# Reading a nanobody interface, one mutation at a time

## The two chains and their contact surface

The target is a DRBM domain-containing protein from the fungus Suillus, and the sequence shown may be only one domain of it. Domains of this family are best known for binding double-stranded RNA.

Target sequence: MSGDNHPRMRLNNEFQRIYGSSAPNHVRWEVYSEGPPNASTWHATIFVDDQNYSYASAPTRGAARDAAAQQACERLRRDGSTGSN

The binder is a nanobody, a single antibody domain that contacts its target mainly through three loops, CDR1 to CDR3.

Starting binder sequence: QVQLQESGGGLVMTGGSLRLSCAVSGRTSTIRIVAWFRQAPGKEREFVSGMNLFIGITYSADSVKDRFTISRDKTKNTVYLQMNSLKPEDTAVYYCAAATRVTSLRDVKVENFDYWGQGTQVTVSS

Predicted structure:
Amino acid sequence: MSGDNHPRMRLNNEFQRIYGSSAPNHVRWEVYSEGPPNASTWHATIFVDDQNYSYASAPTRGAARDAAAQQACERLRRDGSTGSN
Amino acid sequence: QVQLQESGGGLVMTGGSLRLSCAVSGRTSTIRIVAWFRQAPGKEREFVSGMNLFIGITYSADSVKDRFTISRDKTKNTVYLQMNSLKPEDTAVYYCAAATRVTSLRDVKVENFDYWGQGTQVTVSS
Repeated sequence: MSGDNHPRMRLNNEFQRIYGSSAPNHVRWEVYSEGPPNASTWHATIFVDDQNYSYASAPTRGAARDAAAQQACERLRRDGSTGSN
Repeated sequence: QVQLQESGGGLVMTGGSLRLSCAVSGRTSTIRIVAWFRQAPGKEREFVSGMNLFIGITYSADSVKDRFTISRDKTKNTVYLQMNSLKPEDTAVYYCAAATRVTSLRDVKVENFDYWGQGTQVTVSS
């Protein structure tokens, strides 16, 4: 695994930097599972201003959320520029 | 203080393409959204396409979303509007605008934009 230990924390910090206290009004998670109880797949999607921003799946809820957050951080690094210092 | 300079307008035939540029200068680190608006004779200024520069999300009006694409060149502080499959009803003055306080493309009203360019004329002939 090449990800960070705390991708959700990093993502929250970035959205707080961008949106301030209004960040919860701009960011929404959709998380659900499917498949049989002993072989479930968890899906996590992050929406920013109602647009699909990142998506991941994993065997556990936490892993799916962490992977989606990591992908969102990568997108912010690639696509965000004016706020970069 | 932010300055916006549009270029790339002109006369083009129906079905043709045109690329508008918006060069952004001054205190550019405070700009959150750059958007294109247009105003046809006798009509209100309307939103065309916008980009949130901090997160890279774009949004275009339904009437143009299949034909117009907004993009940017980070190294040149320039935002582009690629206009394809142009129609006579696209004839208008196109304005580039920048917002420093608005953080969402859901708030793309004229009054939310702090800086405006002079506009560039686009004329689509049949």

Residues are numbered sequentially along each chain, not by an antibody scheme.

In the starting model, CDR2 does most of the work. Binder F54 and I55 lie against the target's I18, with F54 also reaching T82 and I55 reaching L76. Binder I57 covers the target's V48, Q51 and Y53. The backbones of L53, I55 and T58 hydrogen-bond to the target's S81, Y53 and Q51 respectively. Around this core, the side chains of binder R32, R72 and K74 hydrogen-bond to the target's backbone at I18, D79 and R78, and T103 in CDR3 rests on the target's Y19.

Every structure here, and every gain or loss, is computed from predicted models judged at the interface; nothing has been measured. Each mutant is compared with the parent, the best design so far, and replaces it only if it is predicted to be better.

## The apolar pocket under CDR2

The first mutation is I55->V, at the centre of CDR2. In the parent, I55 packs against the target's I18 and L76 while its backbone hydrogen-bonds to Y53. The mutant is predicted to stabilize the complex, a plain gain, and becomes the new parent. V55 keeps the backbone bond and both apolar contacts, and now also touches the target's Y19 and Y53. A plausible reason is that the smaller side chain settles more closely into this pocket.

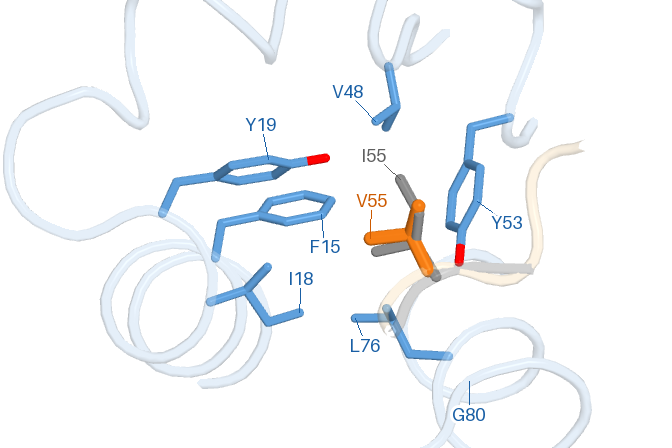
I55->V in close-up, with the old side chain gray, the new one orange and the target's F15, I18, Y19, V48, Y53, L76 and G80 blue. Dashes in these pictures mark polar contacts in a single prediction; the text counts only contacts that most of the models share.

The next mutant combines V55->L + T103->D. V55 is the pocket residue just described; T103, in CDR3, packs on the target's Y19 and hydrogen-bonds to H26. The modelled interaction gets plainly weaker, and the parent stays. Neither new residue is placed reliably, so the contacts cannot divide the blame. Leucine's extra bulk in the pocket is one possible cause.

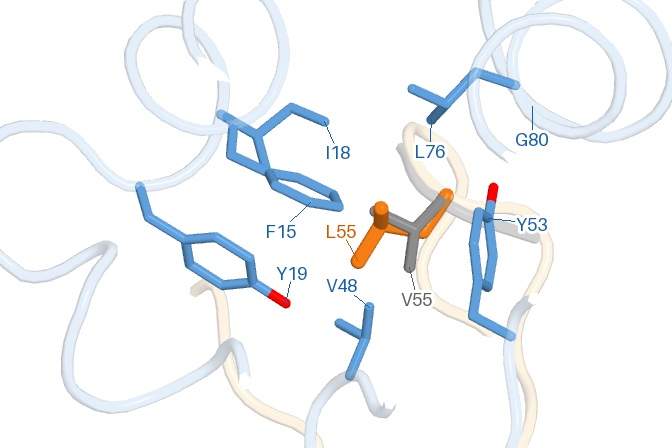
V55->L near the target's F15, I18, Y19, V48, Y53, L76 and G80.

N52->G + V55->F pairs the same pocket position with a neighbour in CDR2. N52 makes only slight contact with the target's Y19, whereas V55 is well buried. The predicted loss is large, and the parent is kept. The model offers no dependable position for either residue. Phenylalanine is much larger than valine and may simply not fit, though the glycine could also contribute.

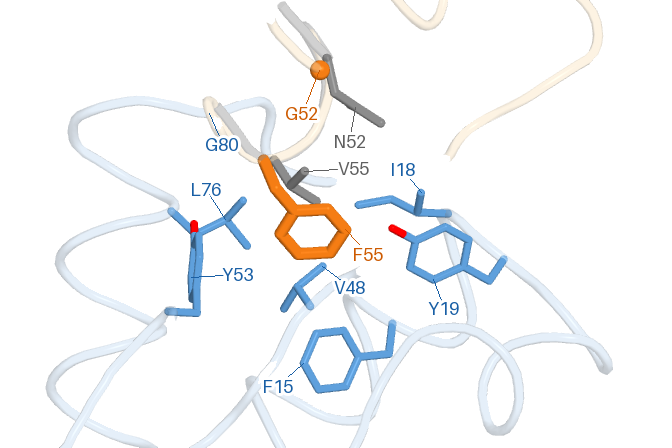
V55->F and N52->G near the target's F15, I18, Y19, V48, Y53, L76 and G80.

G56->N + T58->S moves further along CDR2. G56 lies lightly against the target's R75, D79 and G80; T58 uses its backbone to hydrogen-bond to Q51. This mutant is predicted to destabilize the complex, so the parent is unchanged. The new loop is not modelled with confidence. Serine is a mild replacement for threonine, so the side chain added at glycine is the likelier problem, but this pair does not prove it.

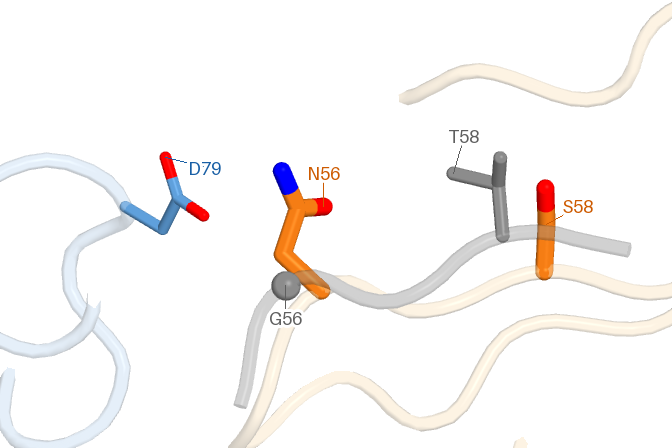
G56->N and T58->S near the target's D79.

## CDR3 beside the target's D49 and D50

In Y59->L + S104->D, one mutation falls at the end of CDR2 and the other in CDR3. Y59 only grazes the target's Q51, and S104 only grazes H26 and D49. Affinity is expected to improve plainly, and both mutations are carried forward. L59 still just grazes Q51, while D104 sits near D49, a like charge that should be unfavorable by itself. However, binder R106 now packs on D49 and forms a salt bridge with it, which may account for the gain. The two mutations' shares are unknown.

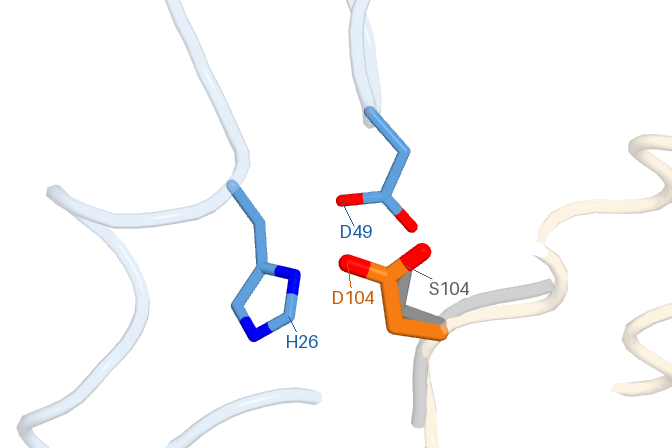
S104->D near the target's H26 and D49.

T58->I + R106->K comes next. T58 contributes its backbone bond to Q51; R106, in the new parent, packs on and forms salt bridges with both D49 and D50 of the target. The modelled interaction weakens plainly, and the parent remains. I58 retains the backbone bond, and D104 now packs on D49, but K106 pairs only with D50. Lysine keeps the positive charge yet loses part of arginine's contact, a likely contributor to the loss.

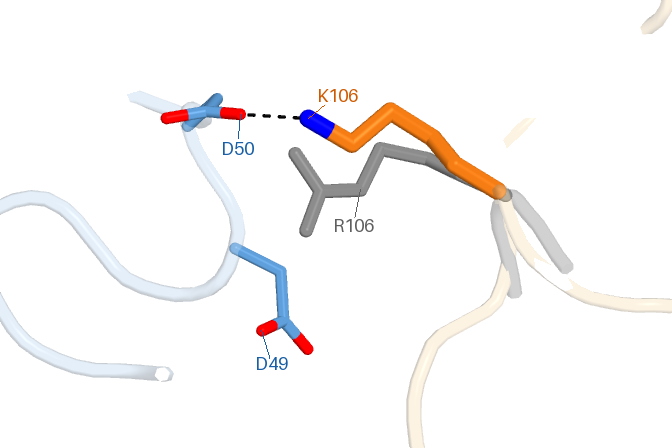
R106->K near the target's D49 and D50.

V55->P + D104->S touches both loops. V55 fills the pocket formed by the target's I18, Y19, Y53 and L76 and bonds to Y53 through its backbone; D104 is the acid close to D49. A large drop in affinity is expected, leaving the parent in place. No trustworthy contacts are available for the mutant. Proline lacks the backbone N-H of other residues and restricts the chain, so it is a reasonable suspect, though the serine is not cleared.

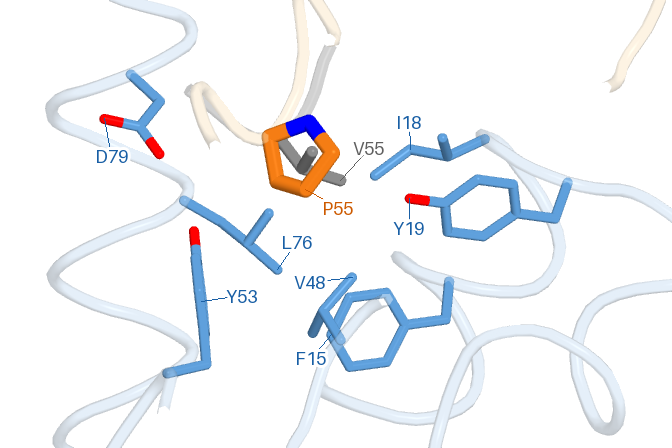
V55->P near the target's F15, I18, Y19, V48, Y53, L76 and D79.

I57->Y + R106->N replaces an apolar residue and a charged one. I57 packs on the target's V48, Q51 and Y53, and R106 holds D49 and D50. The mutant is predicted to destabilize the complex strongly, and the parent stands. Its pose is unreliable. Asparagine has no charge with which to keep the salt bridges, which probably matters, but the effect of the larger tyrosine cannot be separated out.

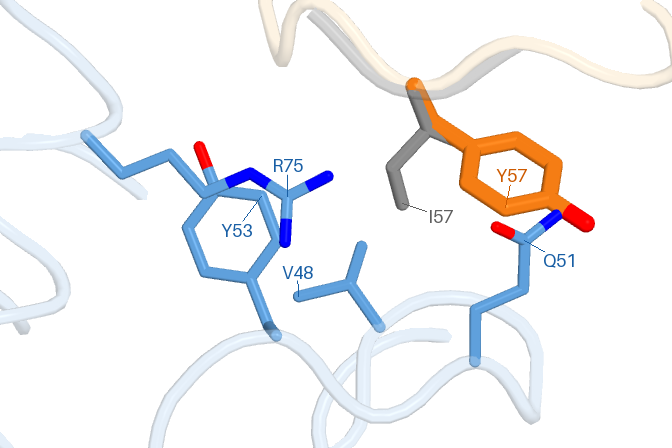
I57->Y, laid onto the parent's pose, near the target's V48, Q51, Y53 and R75.

R106->E tests that CDR3 position alone, removing the side chain that pairs with the target's D49 and D50. The result is a large predicted loss, and the parent is retained. Although the mutant has no dependable pose, the chemistry is straightforward: glutamate would probably repel the two aspartates that arginine attracts.

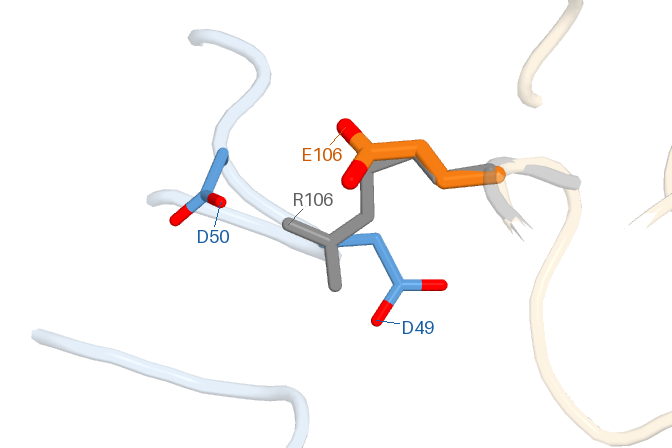
R106->E, laid onto the parent's pose, near the target's D49 and D50.

## Between the pocket and the acidic loop

V55->I + D104->S returns both positions to their starting residues. V55 lies among the target's I18, Y19, Y53 and L76, and D104 sits beside D49. The complex is expected to lose affinity plainly, so the parent is kept. I55 contacts I18, V48 and L76 and preserves its backbone bond to Y53; S104 again only skims H26 and D49. K74 even gains a side-chain bond to the backbone of R78. Because I55->V alone is favored earlier, isoleucine's poorer fit probably explains part of this loss.

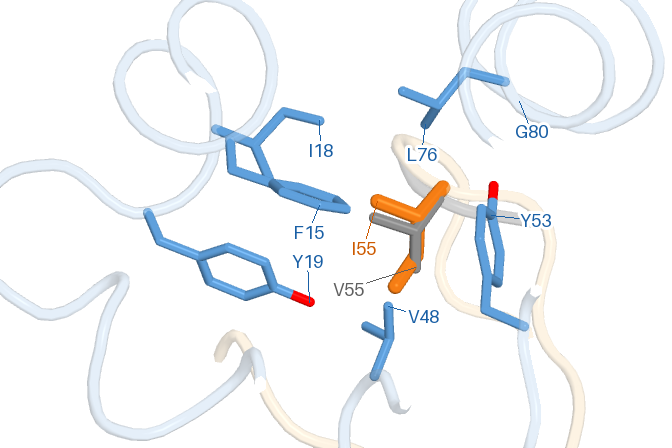
V55->I near the target's F15, I18, Y19, V48, Y53, L76 and G80.

R32->V + V55->L joins CDR1 to the pocket. In this parent R32 has only marginal contact with the target's I18, while V55 has its full set of apolar contacts. The predicted loss is large, and the parent does not change. With no reliable pose, the cause is uncertain; leucine's size may again be a poor match, and valine at 32 cannot supply arginine's polar, charged group.

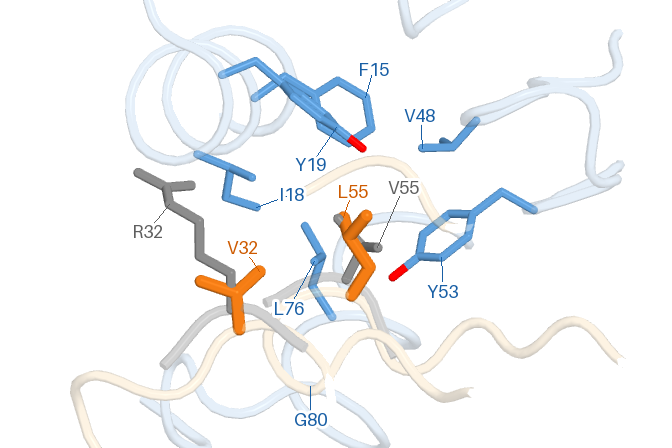
V55->L and R32->V near the target's F15, I18, Y19, V48, Y53, L76 and G80.

N52->L + D104->G alters two residues with modest contacts: N52 brushes the target's Y19, and D104 lies close to D49. The modelled interaction becomes plainly weaker, and the parent survives. L52 now brushes D49, G104 has no lasting contact, and F54 packs on S81. More tellingly, R106 loses both its packing and its salt bridge with D49. That lost charge pairing is the likeliest reason, whichever mutation triggers it.

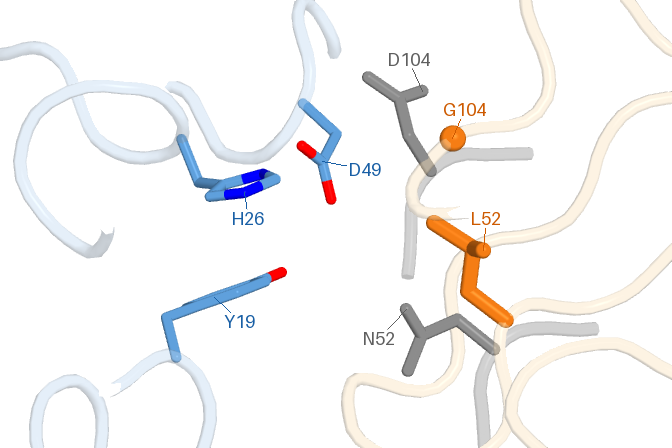
D104->G and N52->L near the target's Y19, H26 and D49.

R106->Y is another single mutation at the arginine that packs on and pairs with the target's D49 and D50. It is predicted to weaken the complex greatly, and the parent holds. The mutant's contacts cannot be read with confidence, but tyrosine is large without being positively charged, so bulk alone probably cannot replace the salt bridges.

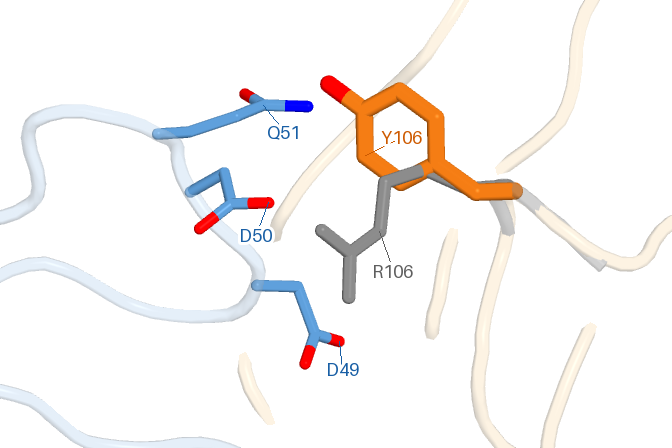
R106->Y, laid onto the parent's pose, near the target's D49, D50 and Q51.

## The glycine at the turn of CDR2

G56->L acts alone on the glycine that lightly touches the target's R75, D79 and G80. Affinity is expected to fall sharply, and the parent is not replaced. L56 packs on D79, and D104 packs on H26, but F54 loses its backbone bond to S81, I57 its contact with Q51, and K74 its side-chain bond to the backbone of G80. Most likely, a bulky side chain where glycine has none disturbs its neighbours.

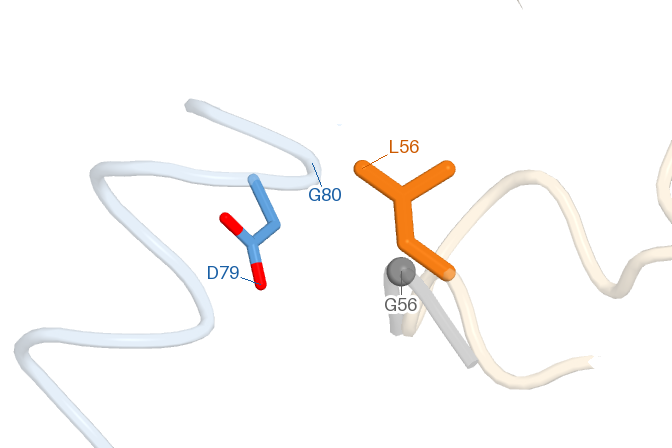
G56->L near the target's D79 and G80.

G56->Y + T58->Y places two aromatic residues in CDR2, one at the glycine and one at the threonine whose backbone bonds to the target's Q51. The mutant is predicted to be plainly less stable, and the parent remains. Y56 gains a backbone bond to R75, Y58 keeps the one to Q51, and D104 packs on H26, while F54 again loses its backbone bond to S81. Crowding at position 56 is a fair inference, but Y58 may share the cost.

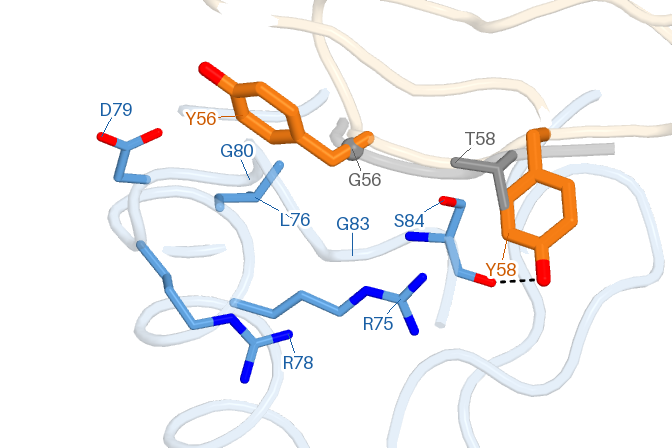
G56->Y and T58->Y near the target's R75, L76, R78, D79, G80, G83 and S84.

G56->K + R106->Y couples the glycine, with its light contacts to the target's R75, D79 and G80, to the arginine that pairs with D49 and D50. A large loss is predicted, and the parent stays. No pose is dependable here. Since R106->Y alone already brings a large loss, the missing positive charge may be enough to explain the result, and this mutant says little about lysine at 56.

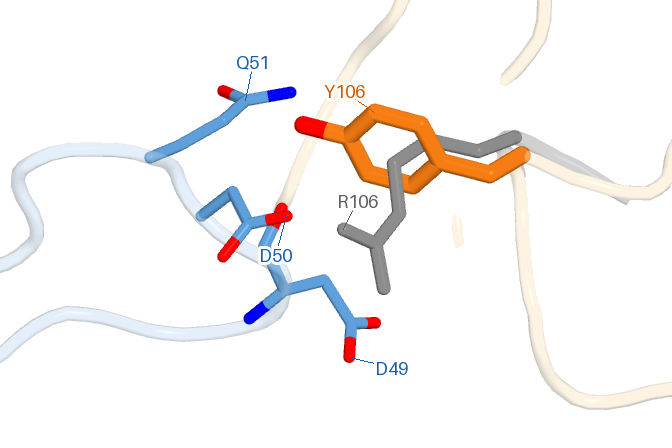
R106->Y, laid onto the parent's pose, near the target's D49, D50 and Q51.

## The edges of CDR2 and CDR3

F54->D + T58->E introduces two acids into CDR2. F54 packs on the target's I18 and shares a backbone bond with S81; T58 bonds to Q51 through its backbone. The pair is predicted to stabilize the complex, a plain gain, and both mutations enter the new parent. D54 still packs on I18 and E58 keeps its backbone bond. D104 gains packing on H26, but the S81 bond and I57's contact with Q51 disappear. These mixed changes do not explain the improvement, nor do they show which acid matters.

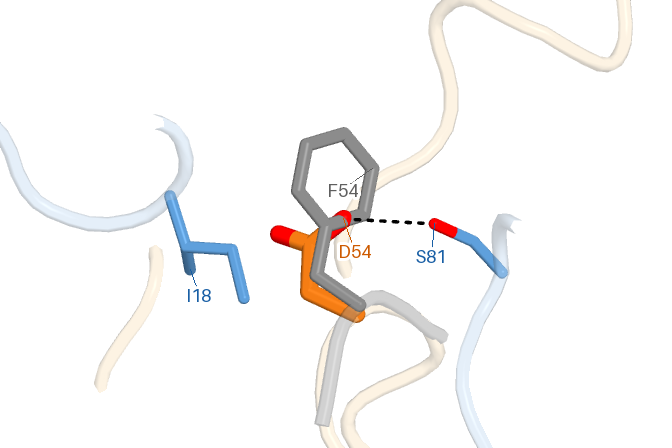
F54->D near the target's I18 and S81.

E58->S + R101->K follows. E58 offers the target's Q51 a backbone bond, and R101, in CDR3, has no lasting contact. The predicted affinity is essentially level with the parent's, which is kept. S58 makes the same backbone bond, and K101 remains without a steady partner. Preserving that bond, along with the positive charge at 101, fits the absence of a clear effect.

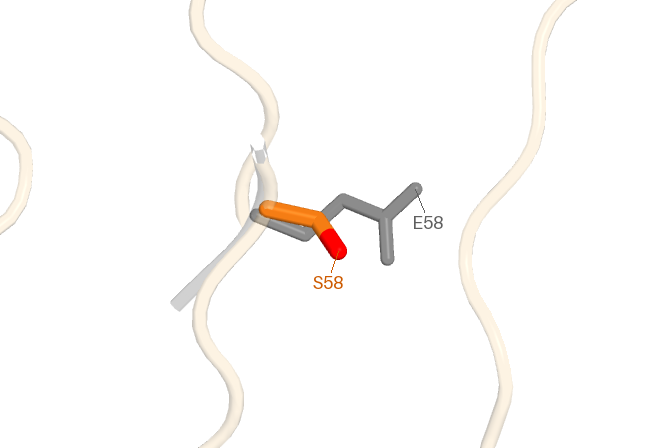
E58->S, with no target residue close enough to be drawn.

D54->H + T103->W changes the tips of both loops. D54 packs on the target's I18, and T103 on Y19. The mutant is expected to bind plainly less well, and the parent is retained. H54 gains backbone and side-chain hydrogen bonds to S81 and packs on it, while W103 spreads over I18, Y19 and H26. Yet R32 loses its bond to I18's backbone, V55 its packing on I18, and D104 its packing on H26. Tryptophan's bulk may displace these neighbours, but histidine's part is unresolved.

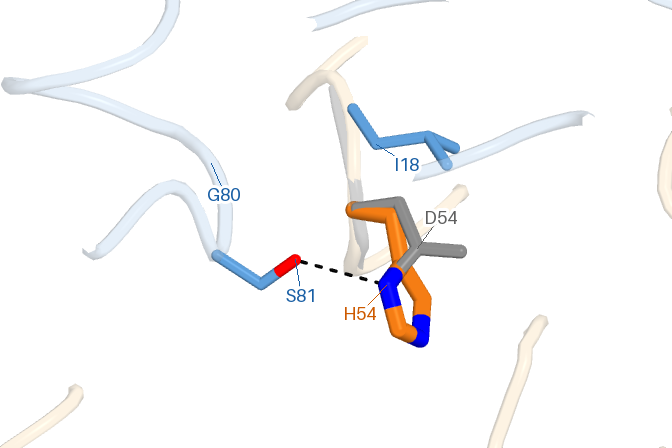
D54->H near the target's I18, G80 and S81.

## The best design

The best design is the last parent, which carries I55->V, Y59->L, S104->D, F54->D and T58->E. Relative to the starting binder, its predicted gain is large, although its modelled interface deserves only moderate confidence.

Final binder sequence: QVQLQESGGGLVMTGGSLRLSCAVSGRTSTIRIVAWFRQAPGKEREFVSGMNLDVGIELSADSVKDRFTISRDKTKNTVYLQMNSLKPEDTAVYYCAAATRVTDLRDVKVENFDYWGQGTQVTVSS

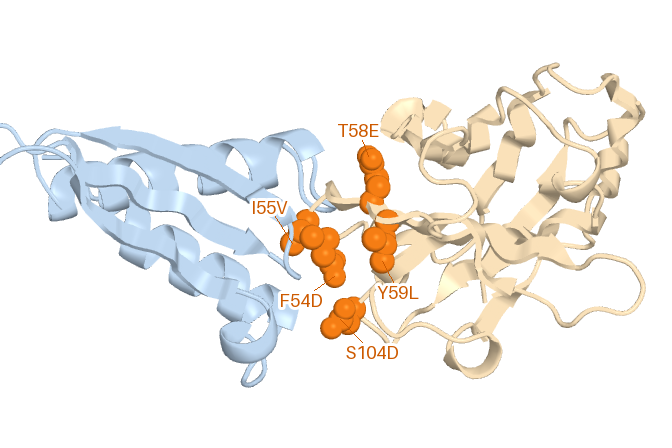
The whole final complex, with the target pale blue, the binder pale orange and the side chains that differ from the start shown as orange spheres.

## What this target wants from a binder

The predictions favor a small, branched apolar side chain at binder position 55, facing the target's I18, Y19, Y53 and L76. Valine beats isoleucine in a direct comparison. Leucine, phenylalanine and proline appear only in losing pairs, so the case against them is suggestive.

At position 106 they favor arginine, whose positive charge meets the target's D49 and D50. Glutamate and tyrosine each bring a large loss alone. Lysine and asparagine also lose, but alongside other mutations. This is the clearest lesson: avoid giving up that positive charge.

Position 56 seems to want glycine. Leucine alone is strongly disfavored, and asparagine, tyrosine and lysine all occur in weaker pairs. Adding a contact there does not repay the apparent disturbance around it.

Other preferences are softer. Aspartate at 104 arrives in a favorable pair, and mutants that remove it do worse, but never as a single change. Aspartate at 54 is likewise favored only in company. Position 58 contributes mainly through its backbone, and glutamate and serine there look nearly equivalent. Threonine at 103 suits the target's Y19, with aspartate and tryptophan both found in losing pairs. Apolar I57 covers V48 and Y53, but its only replacement, tyrosine, is tested together with the loss of R106.

Around these loops, the side chains of R32, R72 and K74 bond to the target's backbone at I18, D79, and R78 and G80. R72 and K74 are never mutated, so keeping them is a sensible precaution rather than a tested rule. Overall, the predictions favor a compact apolar centre, an arginine for the acidic pair and an uncrowded turn, and they caution against judging a mutation by the number of contacts it adds.